User: What surface does this 63-residue minibinder cover on its target, the chaperone modulatory protein CbpM from Halioglobus sp.?

Target: MIQVTVAEFCEREGVDDELVLTLVELEIARPIAGADVREWVFDATGAHWLEKALRLQRELELEWEAVGILVDLMRQRESLRRENAALRQRLQRFLAD

Starting binder: MKLTKKEKKIIKKLYQIGLIIIALGFDDVEQYAEDDEEYEEALKEAKKEIKEVKKIYKEIIKQ

Predicted complex (target, then binder):
């Protein structure tokens, strides 16, 4: 199981732990362990969203408040796409019978 | 002409919505880009649009 500590994320991305705290407060990711920011650990899904949020902010020069809303909308879109695909698969099996 | 506090708040919300719409469009193209050229063109257009929105916002807020 791949897990990423705050220290590893900060070193890799060149950011400090105050930024990670901001990202968690914006609900971009949720730690799976740790009592405070220095001890936080993220799973693969959390690390994915942290990395994506940071990349989008850097590339598009977005304000962090906007990034928080953006990530929420992207997750909703992904959830709907998964539900749509599942429904289409069930319908296709029904019609094939 | 001076903007009220209420007007500035509304304009900032519209500005953020504009940034979000551009970013969502870019993310969608990024997911389905067939090659690096398509990706880089989408990124360039998103940056251009964001720069334009920021410029307009800054001009409005100055007044």
């Amino acid at each position: 199981m791949i897990q990423v500590t705050v220290a590893e994320f900060c070193e890799r991305e060149g950011v400090d732990d105050e930024l990670v705290l901001t990202l968690v407060e914006l609900e971009i990711a949720r730690p799976i362990a740790g009592a405070d920011v220095r001890e936080w650990v993220f799973d693969a899904t959390g690390a994915h969203w942290l990395e994506k949020a940071l990349r989008l902010q850097r590339e598009l020069e977005l304000e962090w408040e906007a990034v928080g809303i953006l990530v929420d909308l992207m997750r909703q879109r992904e959830s709907l796409r998964r539900e749509n695909a599942a429904l289409r698969q069930r319908l296709q099996r029904f019609l094939a019978d | 002409m001076k903007l009220t506090k209420k007007e500035k708040k509304i304009i900032k919300k519209l500005y953020q919505i504009g940034l979000i719409i551009i970013a969502l469009g870019f993310d969608d193209v990024e997911q389905y880009a067939e090659d690096d050229e398509e990706y880089e063109e989408a990124l360039k257009e998103a940056k251009k649009e964001i720069k334009e929105v920021k410029k307009i916002y800054k001009e409005i807020i100055k007044q």

Advisor: It covers a leucine-rich helical patch and an adjoining loop, bordered by glutamates and basic residues. The binder's first helix makes most of the contacts, with support from the second. All structures and outcomes here come from computation, and no affinity is measured.

User: The first round is E34D. Relative to the start, is this a tighter or a looser binder?

Advisor: Binder E34 sits in a loop with no lasting target contact. Predicted affinity is about the same, and the shorter aspartate finds no partner either. The starting design stays.

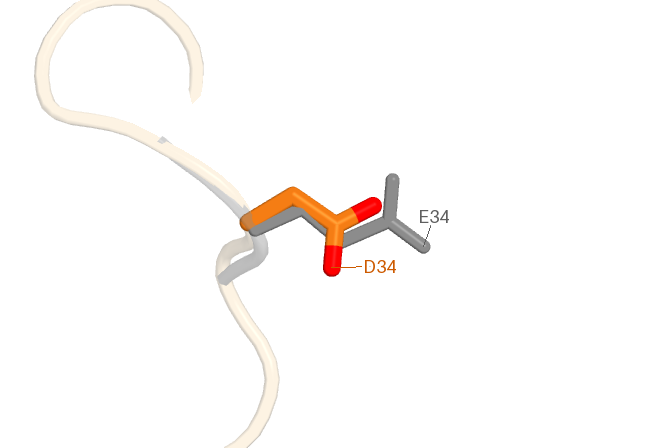
E34D has no target residue near enough to draw; close-ups show old side chains in gray, new ones in orange and target residues in blue. Throughout, dashed lines are the polar contacts of just the one model drawn; a bond that most other predictions lack is treated as absent in the text.

User: Does Y15I with Y39F do anything to binding at all?

Advisor: Binder Y15 hydrogen-bonds to target E63, and binder Y39 to target E59. The pair greatly weakens predicted binding and is dropped. No reliable pose emerges. Losing both hydroxyls may be responsible, but their effects cannot be separated.

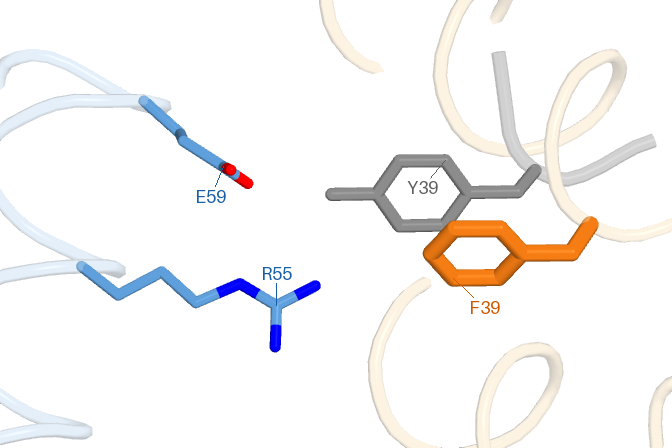
Y39F is shown with target R55 and E59.

User: So if I introduce Q16E and I50Y, does binding go down?

Advisor: Binder Q16 hydrogen-bonds to target E63 and E65, while binder I50 rests against target L60. Predicted binding drops sharply, so neither is kept. The placement becomes uncertain; plausibly the new acid repels the glutamates, or tyrosine is too bulky.

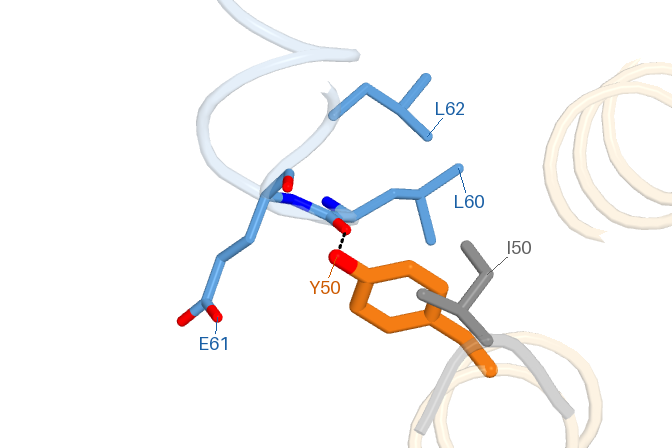
I50Y is shown with target L60, E61 and L62.

User: Briefly: I50F plus K54V, and binding?

Advisor: In the binder's second helix, I50 meets target L60 and K54 hydrogen-bonds to the backbone of target E61. The pair severely impairs predicted binding and is discarded. Without a dependable pose, crowding by the ring and loss of that bond are only possible explanations.

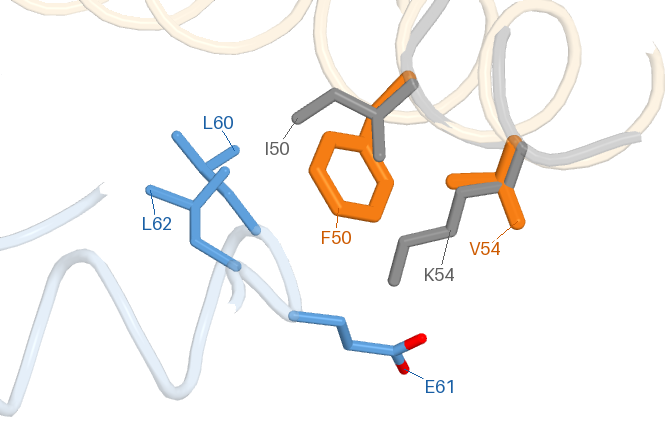
I50F and K54V are laid onto the earlier pose beside target L60, E61 and L62.

User: Predict the consequence of K2N for target engagement.

Advisor: Binder K2 is a loop residue with no regular target partner. Engagement probably does not change. Asparagine also stays off the interface, and K2 remains.

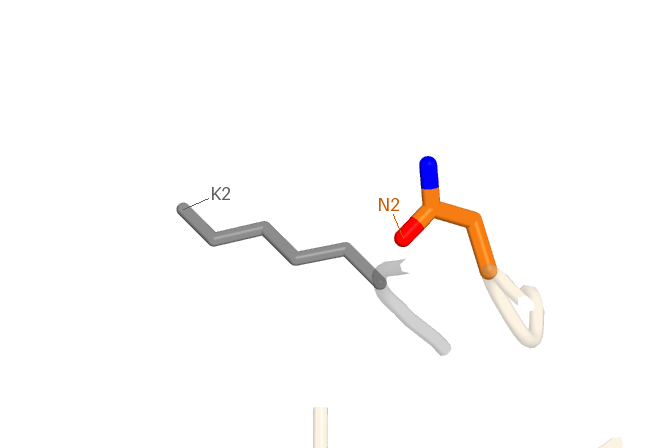
K2N is shown with no target residue in range.

User: Does the binder bind better with L43E?

Advisor: Binder L43, in the second helix, only grazes target E59 and L60. Predicted binding is far worse, so leucine stays. The variant has no trustworthy pose, but a negative charge between an acid and a leucine is likely costly, however light the original contact.

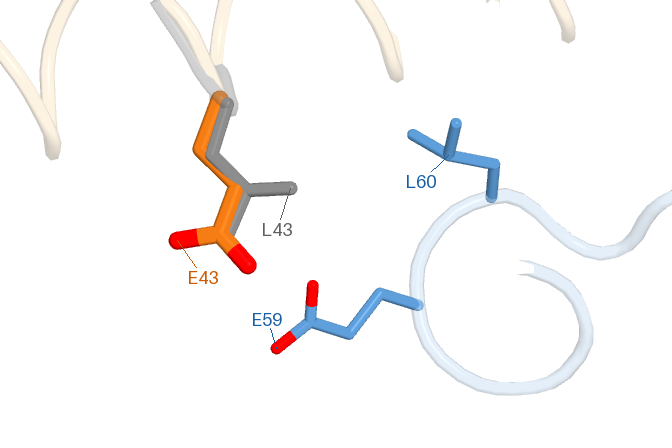
L43E is overlaid on the earlier pose near target E59 and L60.

User: Is a variant with F26Y and E59K tighter or looser?

Advisor: Binder F26 lies against target L56 and L60; the binder's own E59 has no stable target contact. The prediction is tighter, making this the best design so far. Y26 keeps both leucine contacts and hydrogen-bonds to target E59, although binder Q31 loses its bond to target R81. The added hydroxyl is a plausible cause, but this round does not isolate it.

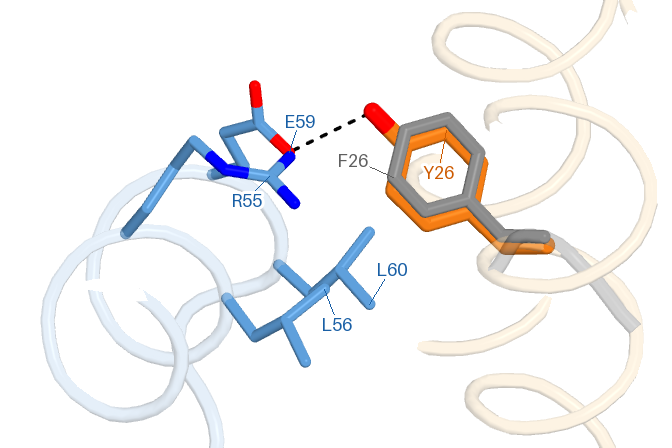
F26Y is shown with target R55, L56, E59 and L60.

User: Do I20F and D28A together affect binding?

Advisor: Binder I20 touches target A66 and I69, and binder D28 forms salt bridges with target R77 and R81. Modelled binding weakens greatly, and both are rejected. No convincing pose remains. Alanine cannot pair with arginines, and the ring may fit poorly.

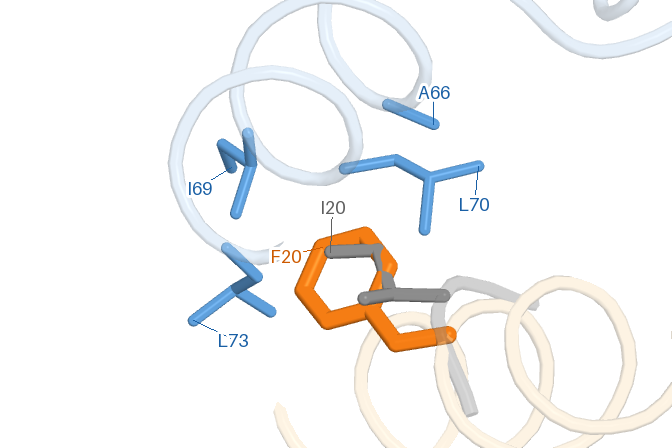
I20F is shown with target A66, I69, L70 and L73.

User: If I introduce Q16L and Y32N, does binding fall?

Advisor: Binder Q16 now hydrogen-bonds to target E65, and binder Y32 brushes target R81. Predicted binding goes up, and both substitutions carry forward. L16 lies against target E65, N32 has no persistent contact, and binder Y26 loses its packing against target E59. Leucine may suit the glutamate's carbon stem, though either substitution could be responsible.

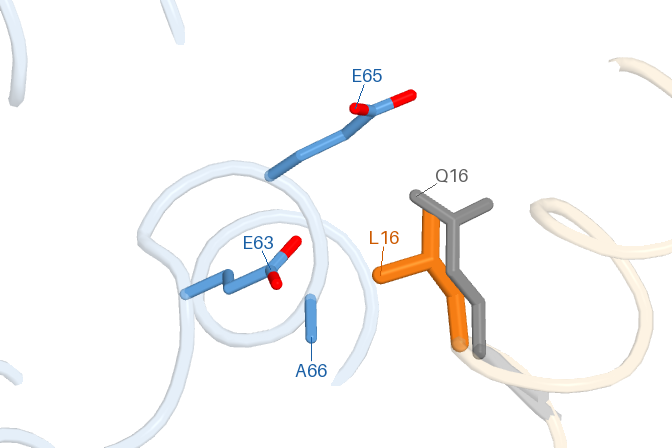
Q16L is shown with target E63, E65 and A66.

User: Briefly: I20R and binding?

Advisor: Binder I20 sits against target A66, I69 and L70. The substitution badly impairs predicted binding and is dropped. Arginine retains only the I69 contact, probably because a long, charged side chain is ill suited to this nonpolar patch.

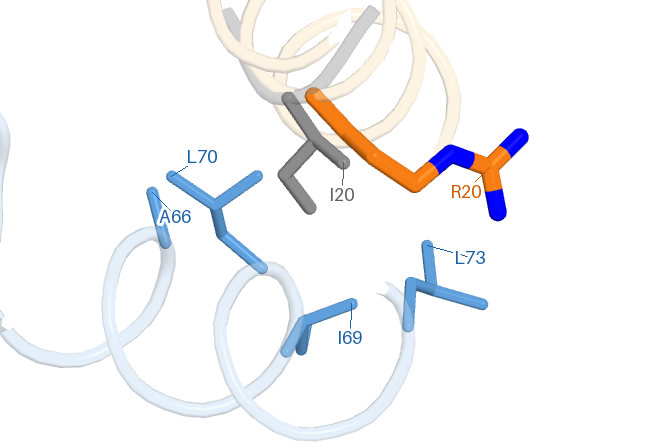
I20R is shown facing target A66, I69, L70 and L73.

User: Predict what I20A does to engagement.

Advisor: It replaces the same isoleucine on target A66, I69 and L70. Engagement is probably stronger, and this becomes the best design so far. Alanine still reaches I69 and L70. Binder L19, L24 and I50 gain contacts with target A66, M74 and L62 respectively, while binder Y15 loses its hydrogen bond to target E63. A smaller side chain may let the helices settle closer.

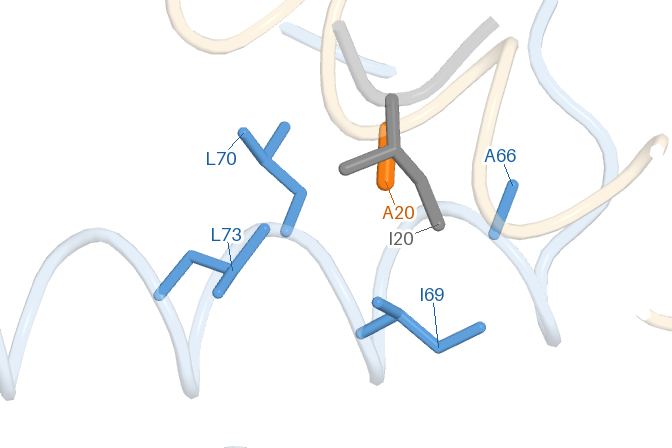
I20A is shown beside target A66, I69, L70 and L73.

User: Is binding better with A20F?

Advisor: Binder A20 contacts target I69 and L70. Computed binding is far worse, so alanine stays. The ring meets target L70 and L73, and despite some new contacts elsewhere, binder L24 loses target L73 and binder D27 loses its salt bridge to target R77. Bulk here seems to displace neighbouring contacts.

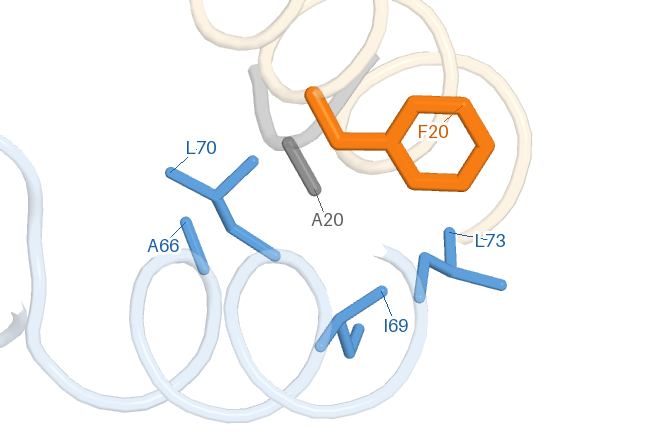
A20F is shown with target A66, I69, L70 and L73.

User: Against the best design so far, is D28Q tighter or looser?

Advisor: Binder D28 pairs with target R77 and R81. Predicted affinity roughly matches, and D28 is retained. Glutamine hydrogen-bonds to both arginines, which suggests that a neutral polar partner suffices.

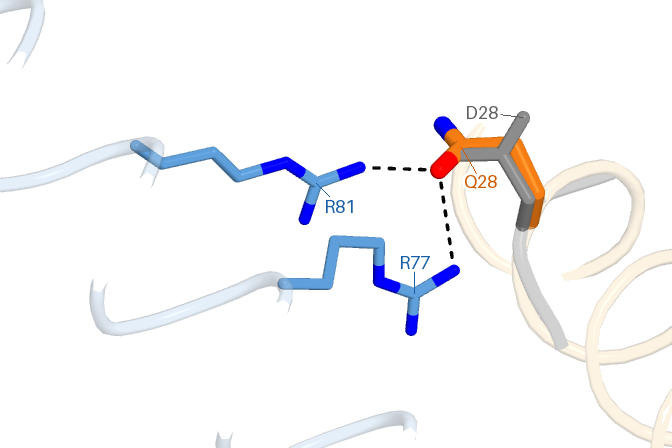
D28Q is shown with target R77 and R81.

User: Does Y15K do anything to binding?

Advisor: Binder Y15 leans on target E63. The substitution is neutral in the prediction and is not adopted. Lysine forms a salt bridge with E63, perhaps offset by lost ring packing or by binder E30 approaching the like-charged target E59.

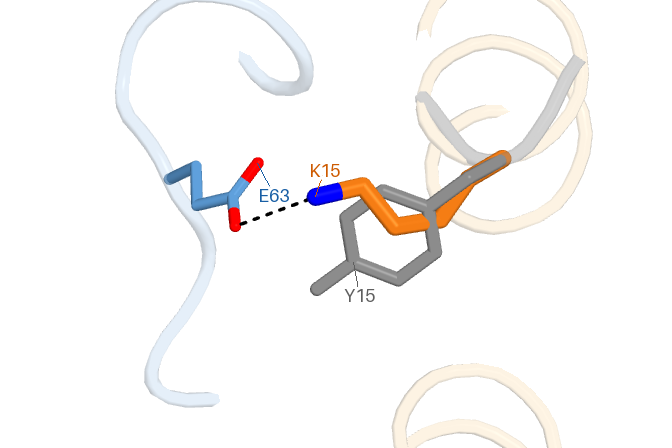
Y15K is shown with target E63.

User: If I introduce K47H and I50W, does binding go down?

Advisor: Binder K47 skims target E59 and L60, while binder I50 nestles against target L60 and L62. Predicted binding drops steeply, and the pair is discarded. H47 touches target L60 and bonds to the backbone of target E59, but W50 hardly reaches target L60 and E61. Binder K54 loses its bond to the target backbone, and binder D27 loses target M74. Tryptophan may be too large for this loop, in line with the earlier aromatics here, though none is tested alone.

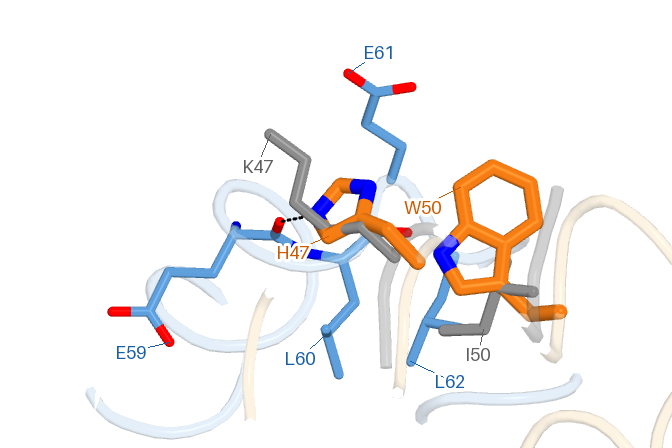
I50W and K47H are shown with target E59, L60, E61 and L62.

User: Briefly: L16N plus Y26F?

Advisor: Binder L16 contacts target E63, E65 and A66; binder Y26 contacts target L56 and L60 and bonds to target E59. There is no real effect on predicted binding, so neither is kept. N16 hydrogen-bonds to target E65, which loses its salt bridge with binder K12. F26 holds both leucines, and binder Y15 regains its bond to target E63. These trades may cancel, so neither L16 nor the Y26 hydroxyl looks indispensable.

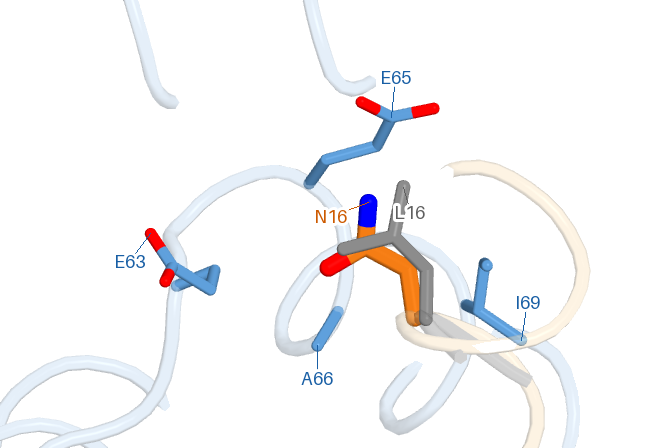
L16N is shown with target E63, E65, A66 and I69.

User: Predict the consequence of D28E with A46V.

Advisor: Binder D28 bridges target R77 and R81, and binder A46 lightly meets target L60. Engagement is probably unchanged, and the best design so far stands. Glutamate keeps both salt bridges and valine remains marginal, so the interface appears to tolerate both.

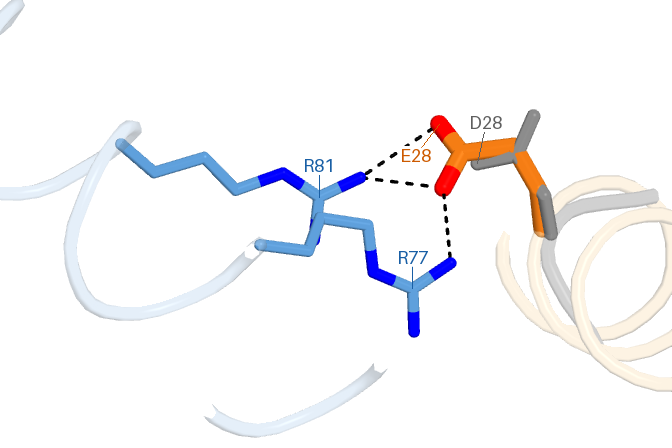
D28E is shown with target R77 and R81.

User: Does it bind better with A23L and I50V?

Advisor: Binder A23 touches target L70, and binder I50 touches target L60 and L62. Predicted binding is far worse, and both are rejected. L23 reaches all three leucines, while V50 keeps only L62. The contacts alone do not explain so large a loss, though leucine may crowd the interface.

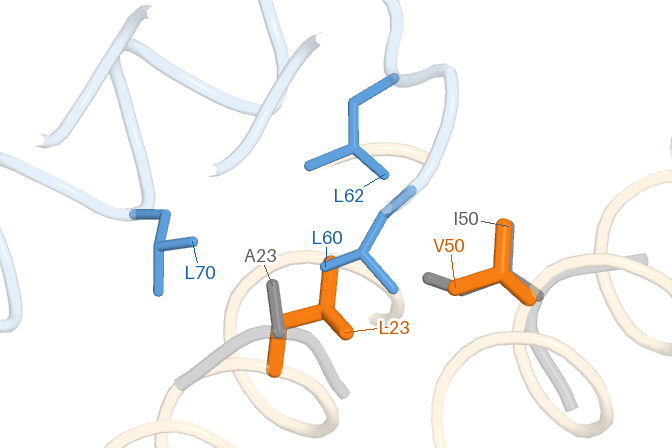
A23L and I50V are shown with target L60, L62 and L70.

User: Is the L16I variant tighter or looser?

Advisor: Binder L16 lies along target E63, E65 and A66. Expected affinity is about the same, so leucine stays. Isoleucine covers the same residues amid shifts elsewhere, suggesting that branching matters little here.

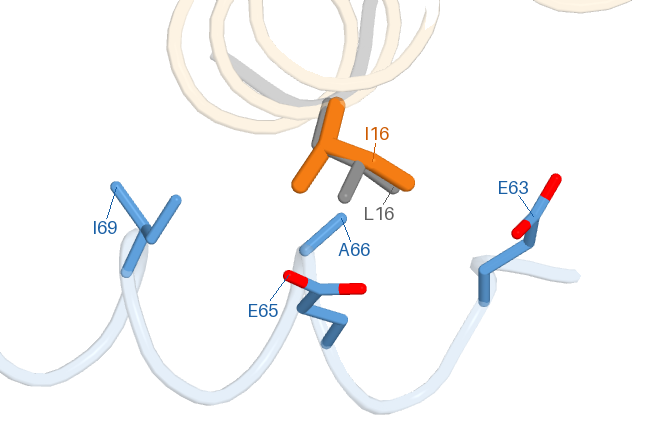
L16I is shown with target E63, E65, A66 and I69.

User: Which design is best overall, and what does this target want?

Advisor: The design carrying Q16L, I20A, F26Y, Y32N and E59K is best, with predicted binding far better than the start and a confidently modelled interface.

Final binder: MKLTKKEKKIIKKLYLIGLAIIALGYDDVEQNAEDDEEYEEALKEAKKEIKEVKKIYKKIIKQ

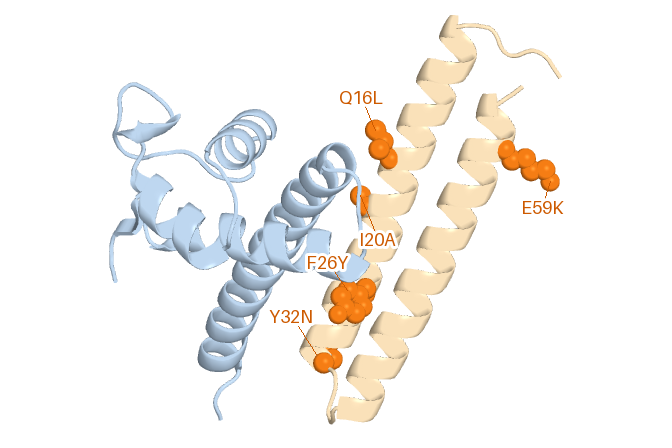
The final complex shows the target in pale blue and the binder in pale orange, with side chains that differ from the start as orange spheres.

The predictions favor a close-fitting nonpolar centre. Small residues at binder positions 20 and 23 face target L70, and alanine at 20 is the only gain traced to a single substitution. Binder L24 covers target L70, L73 and M74, an aromatic at 26 covers target L56 and L60, and isoleucine at 50 fits target L60 and L62.

Around that centre, they favor complementary polar groups. Binder D27 pairs with target K52 and R77, binder E30 with target R55, and binder K12 with target E65, while binder Y39 and K54 hydrogen-bond to target E59 and the E61 backbone. None of these is tested alone. Other rim positions are flexible: 28 accepts aspartate, glutamate or glutamine, 15 accepts tyrosine or lysine, and 16 accepts leucine, isoleucine or, alongside Y26F, asparagine.

They disfavor arginine or phenylalanine at binder position 20 and glutamate at 43. On the weaker evidence of paired substitutions, they also argue against aromatics at 50 and against enlarging 23 while shrinking 50.